The target was a RanBP2-type domain-containing protein from Fusarium.

Target sequence: MRLTTTLDPNHKYWDCQKPIGGGENCNTANDVNEKKCRLCGYKIDGTMRIMAVDENKKIIGELHSVDSQTGEITWEYGDF

Starting binder sequence: NLLRYFDRFRVSSPVERRAVERVRRAFEETGSLRAMRRAIKEVDRELARRSGDPRKYADFIYRLELLYWTIRRERRLLRAQQ

Backbone model:
Amino acid sequence: MRLTTTLDPNHKYWDCQKPIGGGENCNTANDVNEKKCRLCGYKIDGTMRIMAVDENKKIIGELHSVDSQTGEITWEYGDF
Amino acid sequence: NLLRYFDRFRVSSPVERRAVERVRRAFEETGSLRAMRRAIKEVDRELARRSGDPRKYADFIYRLELLYWTIRRERRLLRAQQ
């Protein structure tokens, strides 16, 4: 387990996991620099899980926490 | 019980069902997330080889990886309650 505020070089997108009805999640890939899902409007605030994804849509990590004061995102990356 | 997350995992074919059961068994028999992840990678390779099309099962493999990350997170949260 690796916790860091520094983006992994392969971390290209984050996948939104917001439920959108019918038992489905959004799953939209958003550029790592975007703070808001381009499809459903979910803003990264630490209340919901999002996945860290590489250029090939492979999951390499997930959101660990968001600092309530600074908005700084801590990512957890998997062992590889 | 972390195995309950497998109960909600939907499959589209007998091939997918057997693959999920293999992944479930790997975790159930060992209690190991590492063993579960290895099983997912083995399934990924085998399904790509069997179909000759790496994209045929890509969404299924993504959902298995998401399941792995879900169980990993839930186990961490349960241990933090202790």

All structures and changes in binding reported here were predicted rather than measured.

## Design 1: V20L

The first change, V20L, enlarged a residue in the binder's second helix that had no stable contact with the target. It was predicted to be neutral, and the starting design remained the running best. Leu20 made no lasting contact either, which probably explained the lack of effect.

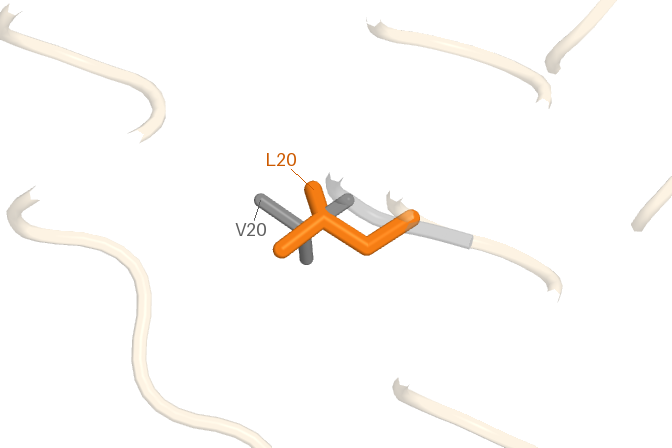
The V20L change, with the old side chain in gray and the new in orange; target residues, otherwise blue, are too distant to appear. Here and below, any dashes link polar atoms that lie close in one sampled model; a bond that most other predictions lack is treated as absent in the text.

## Design 2: E65I and W69L

E65I and W69L both altered the binder's fourth helix. Glu65 had only grazed target Lys58 and Ile59, whereas Trp69 had rested against target Met51, Gly78 and the stretch from Ile59 to Glu62. Together, the changes greatly hurt predicted binding and were dropped. The binder could no longer be placed reliably. Losing the broad aromatic ring was a plausible cause, although the two effects could not be separated.

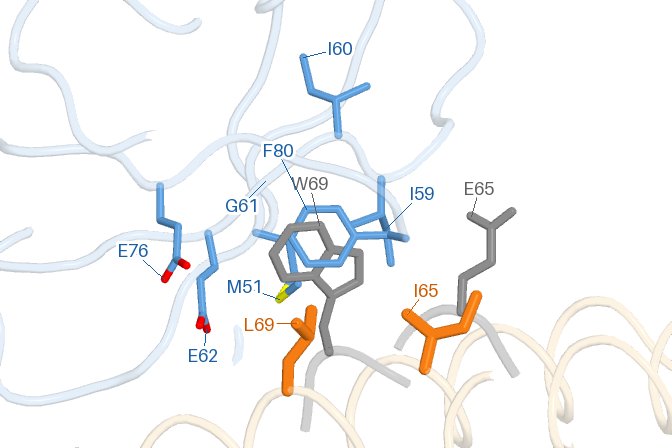
E65I and W69L beside target Met51, Ile59 to Glu62, Glu76 and Phe80.

## Design 3: A58E

A58E added a negative charge at a fourth-helix position that did not consistently touch the target. The variant's modelled grip was about as tight as before, and the change was not kept. Glu58 found no steady partner, and a new hydrogen bond from binder Glu65 to the backbone of target Ile59 brought no evident benefit.

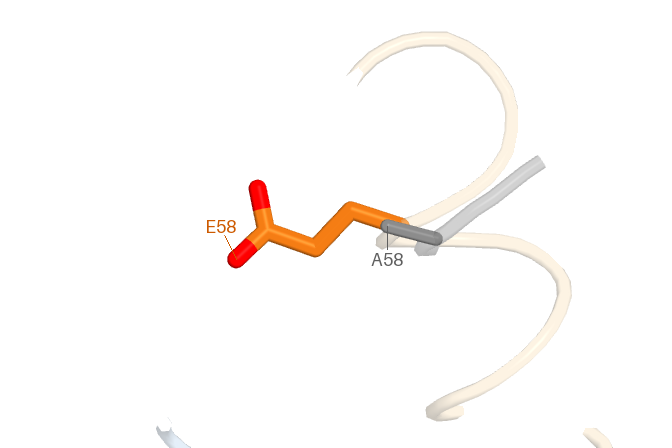
A58E, with no target residue near enough to be shown.

## Design 4: D59Q

D59Q replaced an aspartate that lacked a steady target partner with a longer, neutral amide. Following this change, the target was expected to be bound less well than by the running best, so Asp59 stayed. No dependable arrangement of the complex emerged, and the contacts did not explain the loss.

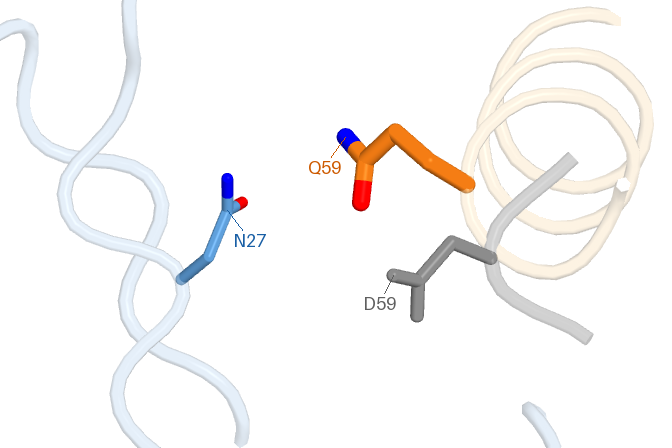
D59Q near target Asn27.

## Design 5: T70I and R73P

T70I removed a hydroxyl from a residue hydrogen-bonded to target Arg49, while R73P replaced an arginine that brushed target Arg49 and Glu62. The result was predicted to be a far worse binder and was discarded. Its position on the target was uncertain. Proline may have disrupted the fourth helix, and isoleucine's side chain could not hydrogen-bond, but neither could be blamed alone.

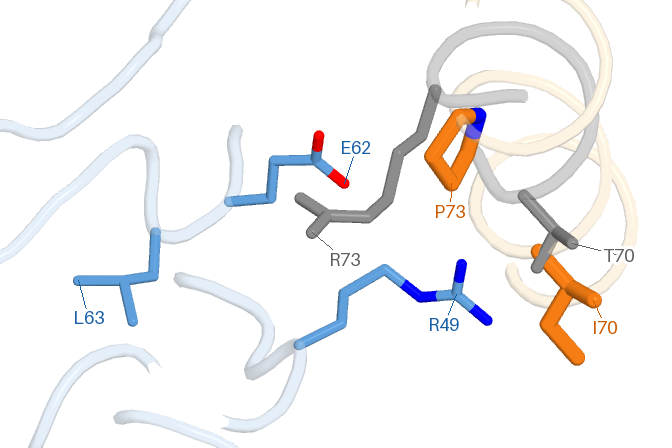
T70I and R73P with target Arg49, Glu62 and Leu63.

## Design 6: Y62G

Y62G removed a side chain that hydrogen-bonded to target Asp15 and lay against target Ile59. The change severely hurt computed binding and was rejected. The model settled on no clear binding mode. Glycine could supply neither contact, and its flexibility may also have weakened the helix.

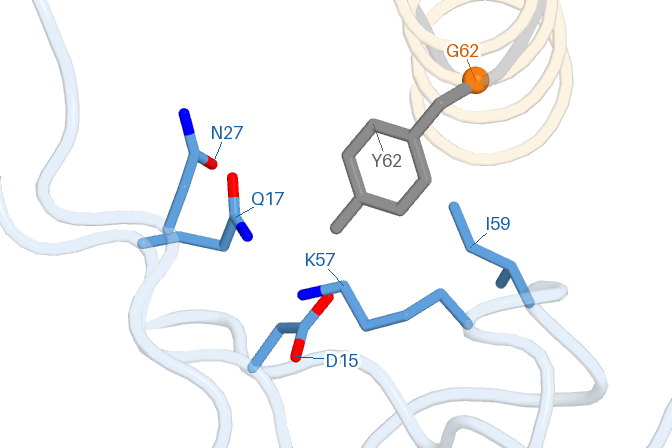
Y62G laid onto the earlier design's pose, near target Asp15, Lys57 and Ile59.

## Design 7: Y62R

Y62R exchanged the same tyrosine, the partner of target Asp15 and Ile59, for a long, positive side chain. The variant's predicted grip was looser than before, and Tyr62 was retained. The new contacts could not be assigned with confidence. The penalty was smaller than with glycine, perhaps because arginine preserved some bulk and hydrogen-bonding capacity.

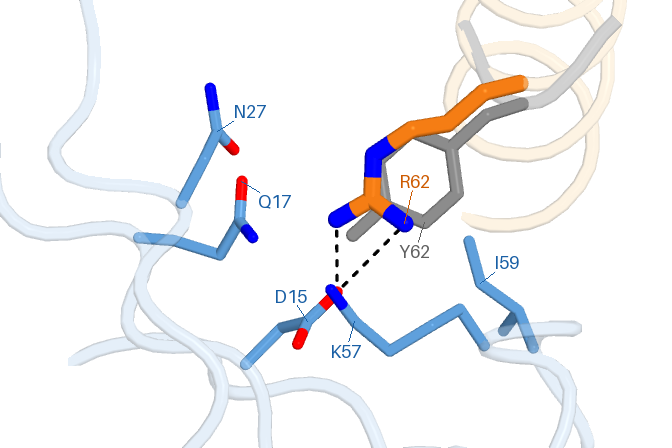
Y62R among target Asp15, Gln17, Asn27, Lys57 and Ile59.

## Design 8: E65M

E65M put a hydrophobic side chain in place of the glutamate that lightly touched target Lys58 and Ile59. Following it, the target was expected to be bound far worse than by the running best, and the change was dropped. No reliable complex was obtained. Position 65 apparently needed a polar group more than its sparse contacts suggested.

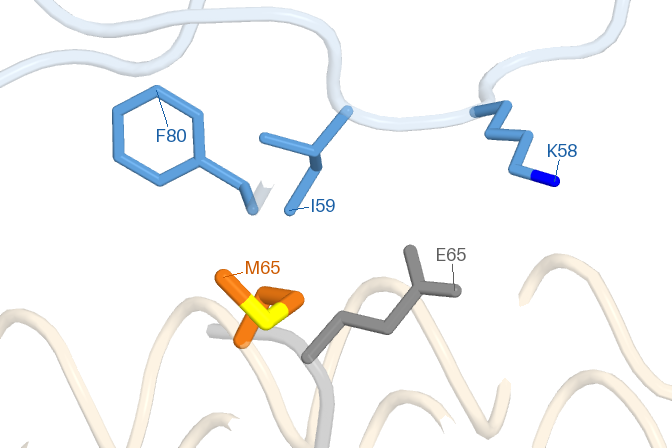
E65M beside target Lys58, Ile59 and Phe80.

## Design 9: L66K

L66K introduced lysine where leucine had nestled against target Gln17, Met51 and Ile59. This was predicted to be a better binder, and it became the running best.

Lys66 kept the contacts with target Met51 and Ile59 and hydrogen-bonded to target Gln17. Its hydrocarbon stem probably stood in for leucine while its amino group suited the polar edge of this patch. Elsewhere, binder Lys41 met target Phe80, and binder Glu65 settled against target Ile59 and hydrogen-bonded to its backbone. Binder Arg76 lost its salt bridge to target Glu62.

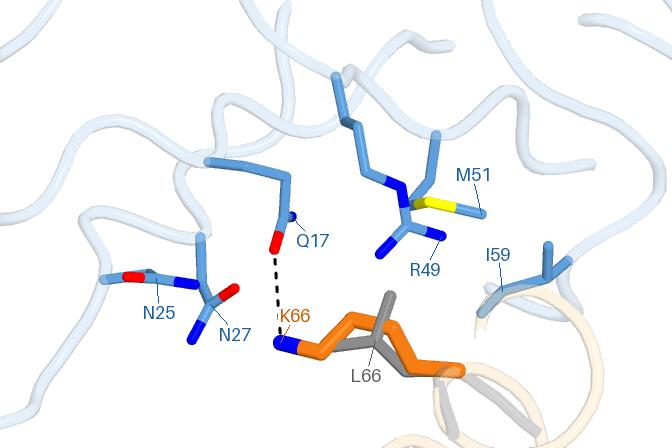
L66K with target Gln17, Asn27, Met51 and Ile59 among its neighbours.

## Design 10: R73S

R73S removed a positive charge that sat close to the similarly charged target Arg49. The change hurt predicted binding and was not carried forward. Ser73 hydrogen-bonded to target Glu62, and binder Lys66 to target Asn27, but packing was lost between binder Glu65 and target Ile59 and between binder Trp69 and target Glu76. Those losses may have outweighed the new bonds and any relief from repulsion.

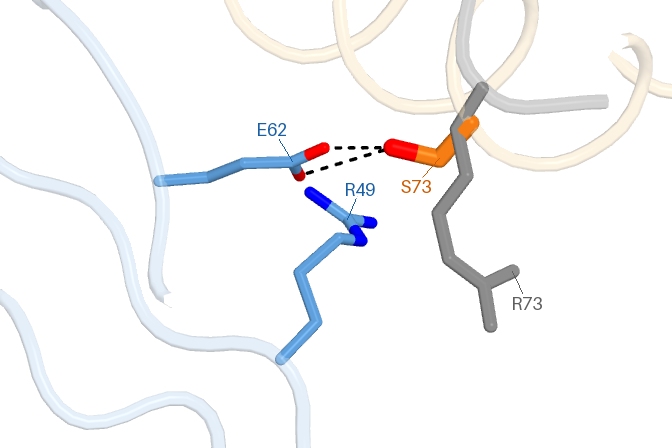
R73S with target Arg49 and Glu62.

## Design 11: E65D

E65D shortened Glu65 by one carbon while preserving its charge. In the running best, this glutamate formed a salt bridge with target Lys58, hydrogen-bonded to the backbone of target Ile59, and leaned on target Ile59 and Phe80. The variant's modelled grip was far looser, and it was set aside. It could not be positioned with any certainty. Charge alone seemed insufficient, possibly because aspartate could not reach the target's backbone.

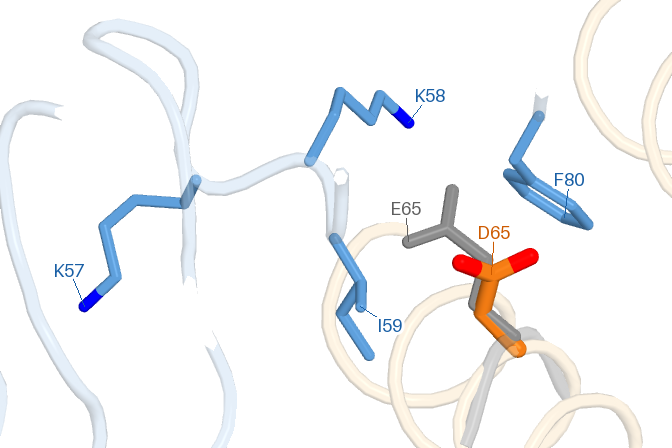
E65D laid onto the earlier design's pose, with target Lys57, Lys58, Ile59 and Phe80.

## Design 12: W69Y

W69Y substituted a smaller aromatic ring for the tryptophan covering target Met51, Ile59 to Glu62, and Glu76. Following this change, the target was expected to be bound better, and W69Y joined L66K in the running best.

Tyr69 covered a narrower patch, comprising target Ile59, Gly61 and Glu62. Binder Lys66 gained a hydrogen bond to target Asn27, binder Arg34 reached target Phe80, and binder Lys41 left that ring for a salt bridge with target Asp79. Tyrosine may have kept a flat face over the target's glycine-containing strand while letting its neighbours settle more favorably.

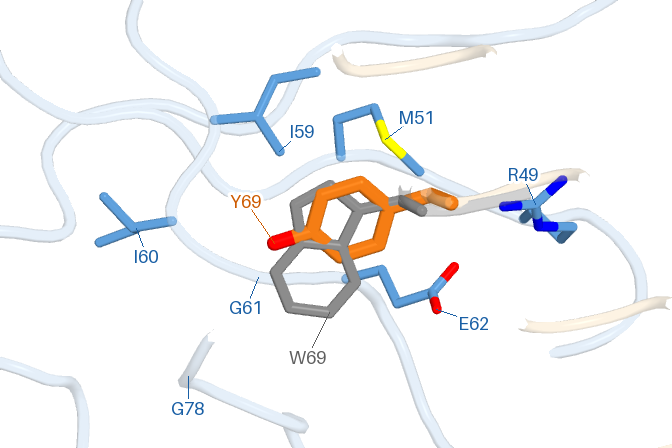
W69Y facing target Met51 and the stretch from Ile59 to Glu62.

## Design 13: T70W

T70W placed a large ring where threonine had hydrogen-bonded to target Arg49. The prediction was for a far worse binder, and Thr70 was kept. No trustworthy placement was found. Crowding was one possible cause, and another was loss of the small polar side chain, which the design containing T70I had also lacked.

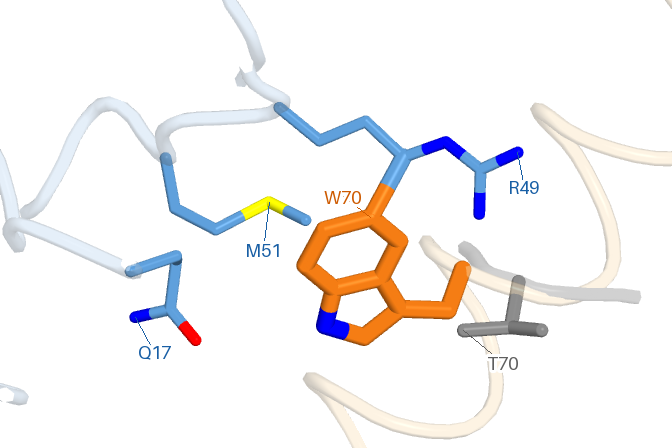
T70W near target Gln17, Arg49 and Met51.

## Design 14: E65Q and L77Q

E65Q neutralized the glutamate that touched target Ile59 and bonded to its backbone, while L77Q replaced a fourth-helix leucine with no persistent target contact. The changes greatly helped predicted binding, and both entered the running best.

Gln65 preserved the interactions with target Ile59 and also touched target Phe80. From the binder's third helix, Ile40 and Lys41 replaced Arg34 against that ring. Lys41 traded its salt bridge with target Asp79 for a hydrogen bond to that residue's backbone, a bond that binder Tyr68 lost. Glutamine plausibly offered glutamate's reach and polarity without a negative charge near the target's acidic end. Since Gln77 made no steady contact, E65Q seemed the likelier contributor, but neither change was tested alone.

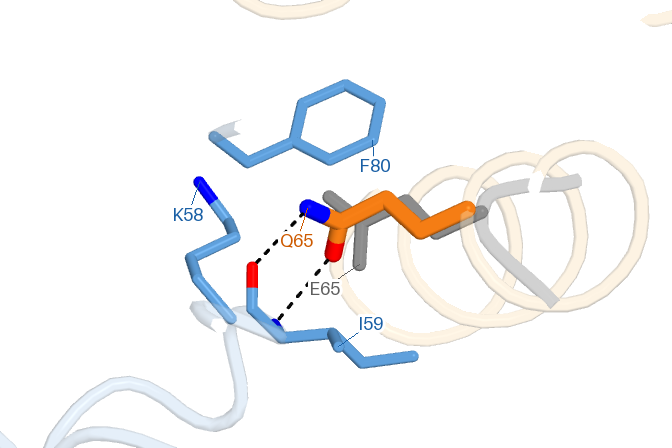
E65Q with target Lys58, Ile59 and Phe80.

## Design 15: D59E

D59E lengthened an aspartate that now just skimmed target Lys57. The variant's computed grip was much looser than before, and the change was rejected. Its bound arrangement remained unresolved. Both longer replacements for Asp59 had thus fared poorly regardless of charge, suggesting a preference for the short side chain that the contacts did not account for.

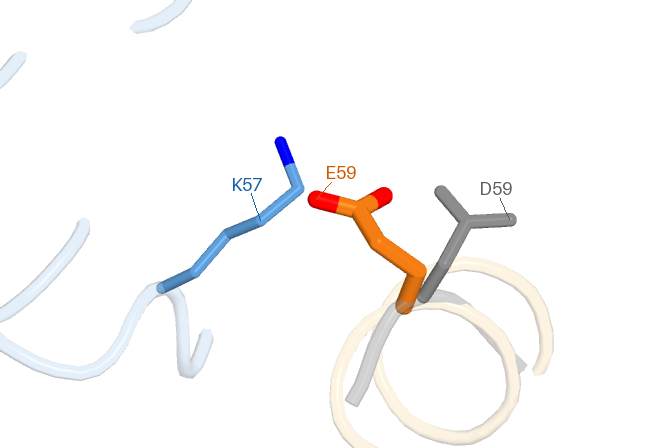
D59E laid onto the earlier design's pose, beside target Lys57.

## Design 16: Y62R and K66S

Y62R replaced the tyrosine that hydrogen-bonded to target Asp15 and rested on target Asp15, Lys57 and Ile59. K66S shortened the residue bonded to target Gln17 and Asn27. Following these changes, the target was expected to be bound worse than by the running best, and neither was kept.

Arg62 formed a salt bridge with target Asp15, bonded to the backbone of target Lys57 and lay along target Lys57 and Ile59. Ser66 scarcely reached target Gln17, Arg49 and Ile59. Losing lysine's hydrogen bonds may have mattered, but Y62R had already been unfavorable alone in the starting design, so the cost could not be assigned to serine.

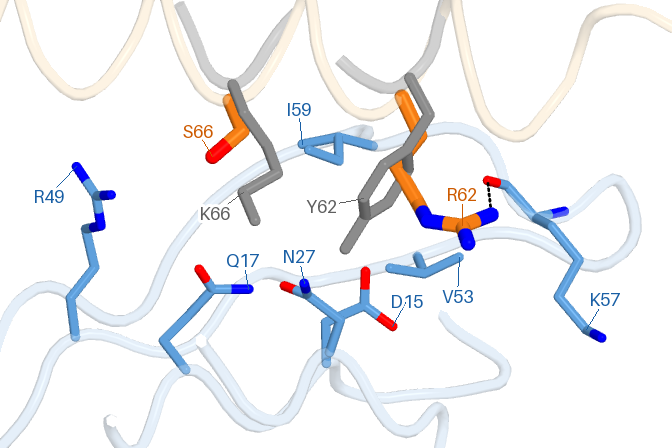
Y62R and K66S with target Asp15, Gln17, Asn27, Arg49, Lys57 and Ile59.

## Design 17: Y62A

Y62A left only a methyl group where tyrosine had engaged target Asp15, Lys57 and Ile59. This was predicted to be a much poorer binder and was discarded. No convincing complex emerged. Because alanine favors helices, its resemblance to glycine here pointed to the missing tyrosine contacts, more than to flexibility, as the cause.

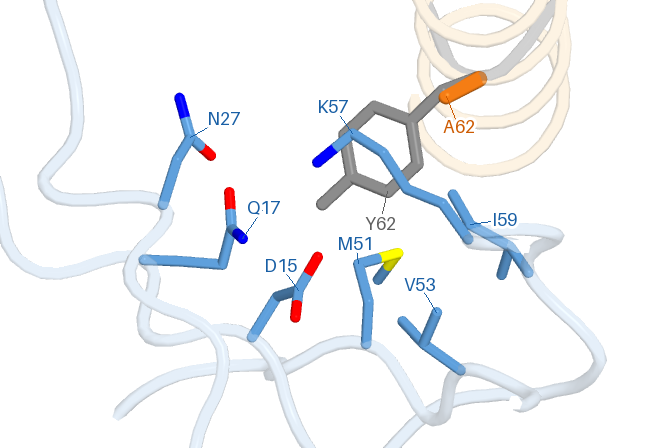
Y62A laid onto the earlier design's pose, near target Asp15, Lys57 and Ile59.

## What the predictions favored

The best design overall was design 14, which carried E65Q, L66K, W69Y and L77Q. It was predicted to bind far better than the starting design, through a confidently modelled interface.

Final binder sequence: NLLRYFDRFRVSSPVERRAVERVRRAFEETGSLRAMRRAIKEVDRELARRSGDPRKYADFIYRLQKLYYTIRRERRQLRAQQ

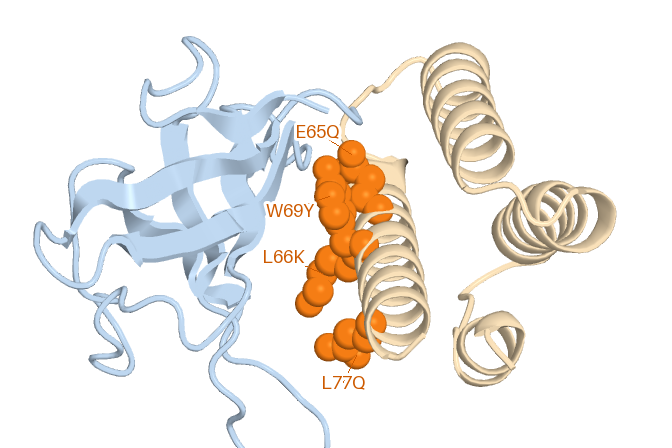
The final complex, with the target in pale blue, the binder in pale orange and the side chains that differ from the start as orange spheres.

The predictions favored a binder whose fourth helix gathered around target Ile59. Tyrosine was preferred at position 62, where it combined packing with a hydrogen bond to target Asp15, and at position 69, where it lay over target Ile59, Gly61 and Glu62. Position 65 called for a polar side chain long enough to reach the backbone of target Ile59, with glutamine in the best design. Position 66 favored lysine, which reached target Gln17 and Asn27.

Around this core, binder Arg37, Ile40, Lys41 and Tyr68 enclosed the target's terminal Asp79 and Phe80. Binder Arg72, Arg73 and Arg76 formed salt bridges with the acidic patch of target Glu62, Glu76 and Asp79, and binder Asp44 paired with target Lys58. Of these outer positions only 73 was varied, so the importance of the others rested on modelled contacts alone.

The predictions argued against small residues or arginine at binder position 62, short or hydrophobic residues at 65, a bulky ring at 70 and serine at 73. They also favored keeping binder Asp59 despite its scant contact with the target. Leucine at 69, isoleucine at 70, proline at 73 and serine at 66 appeared only in unfavorable pairs, which made the case against each less certain.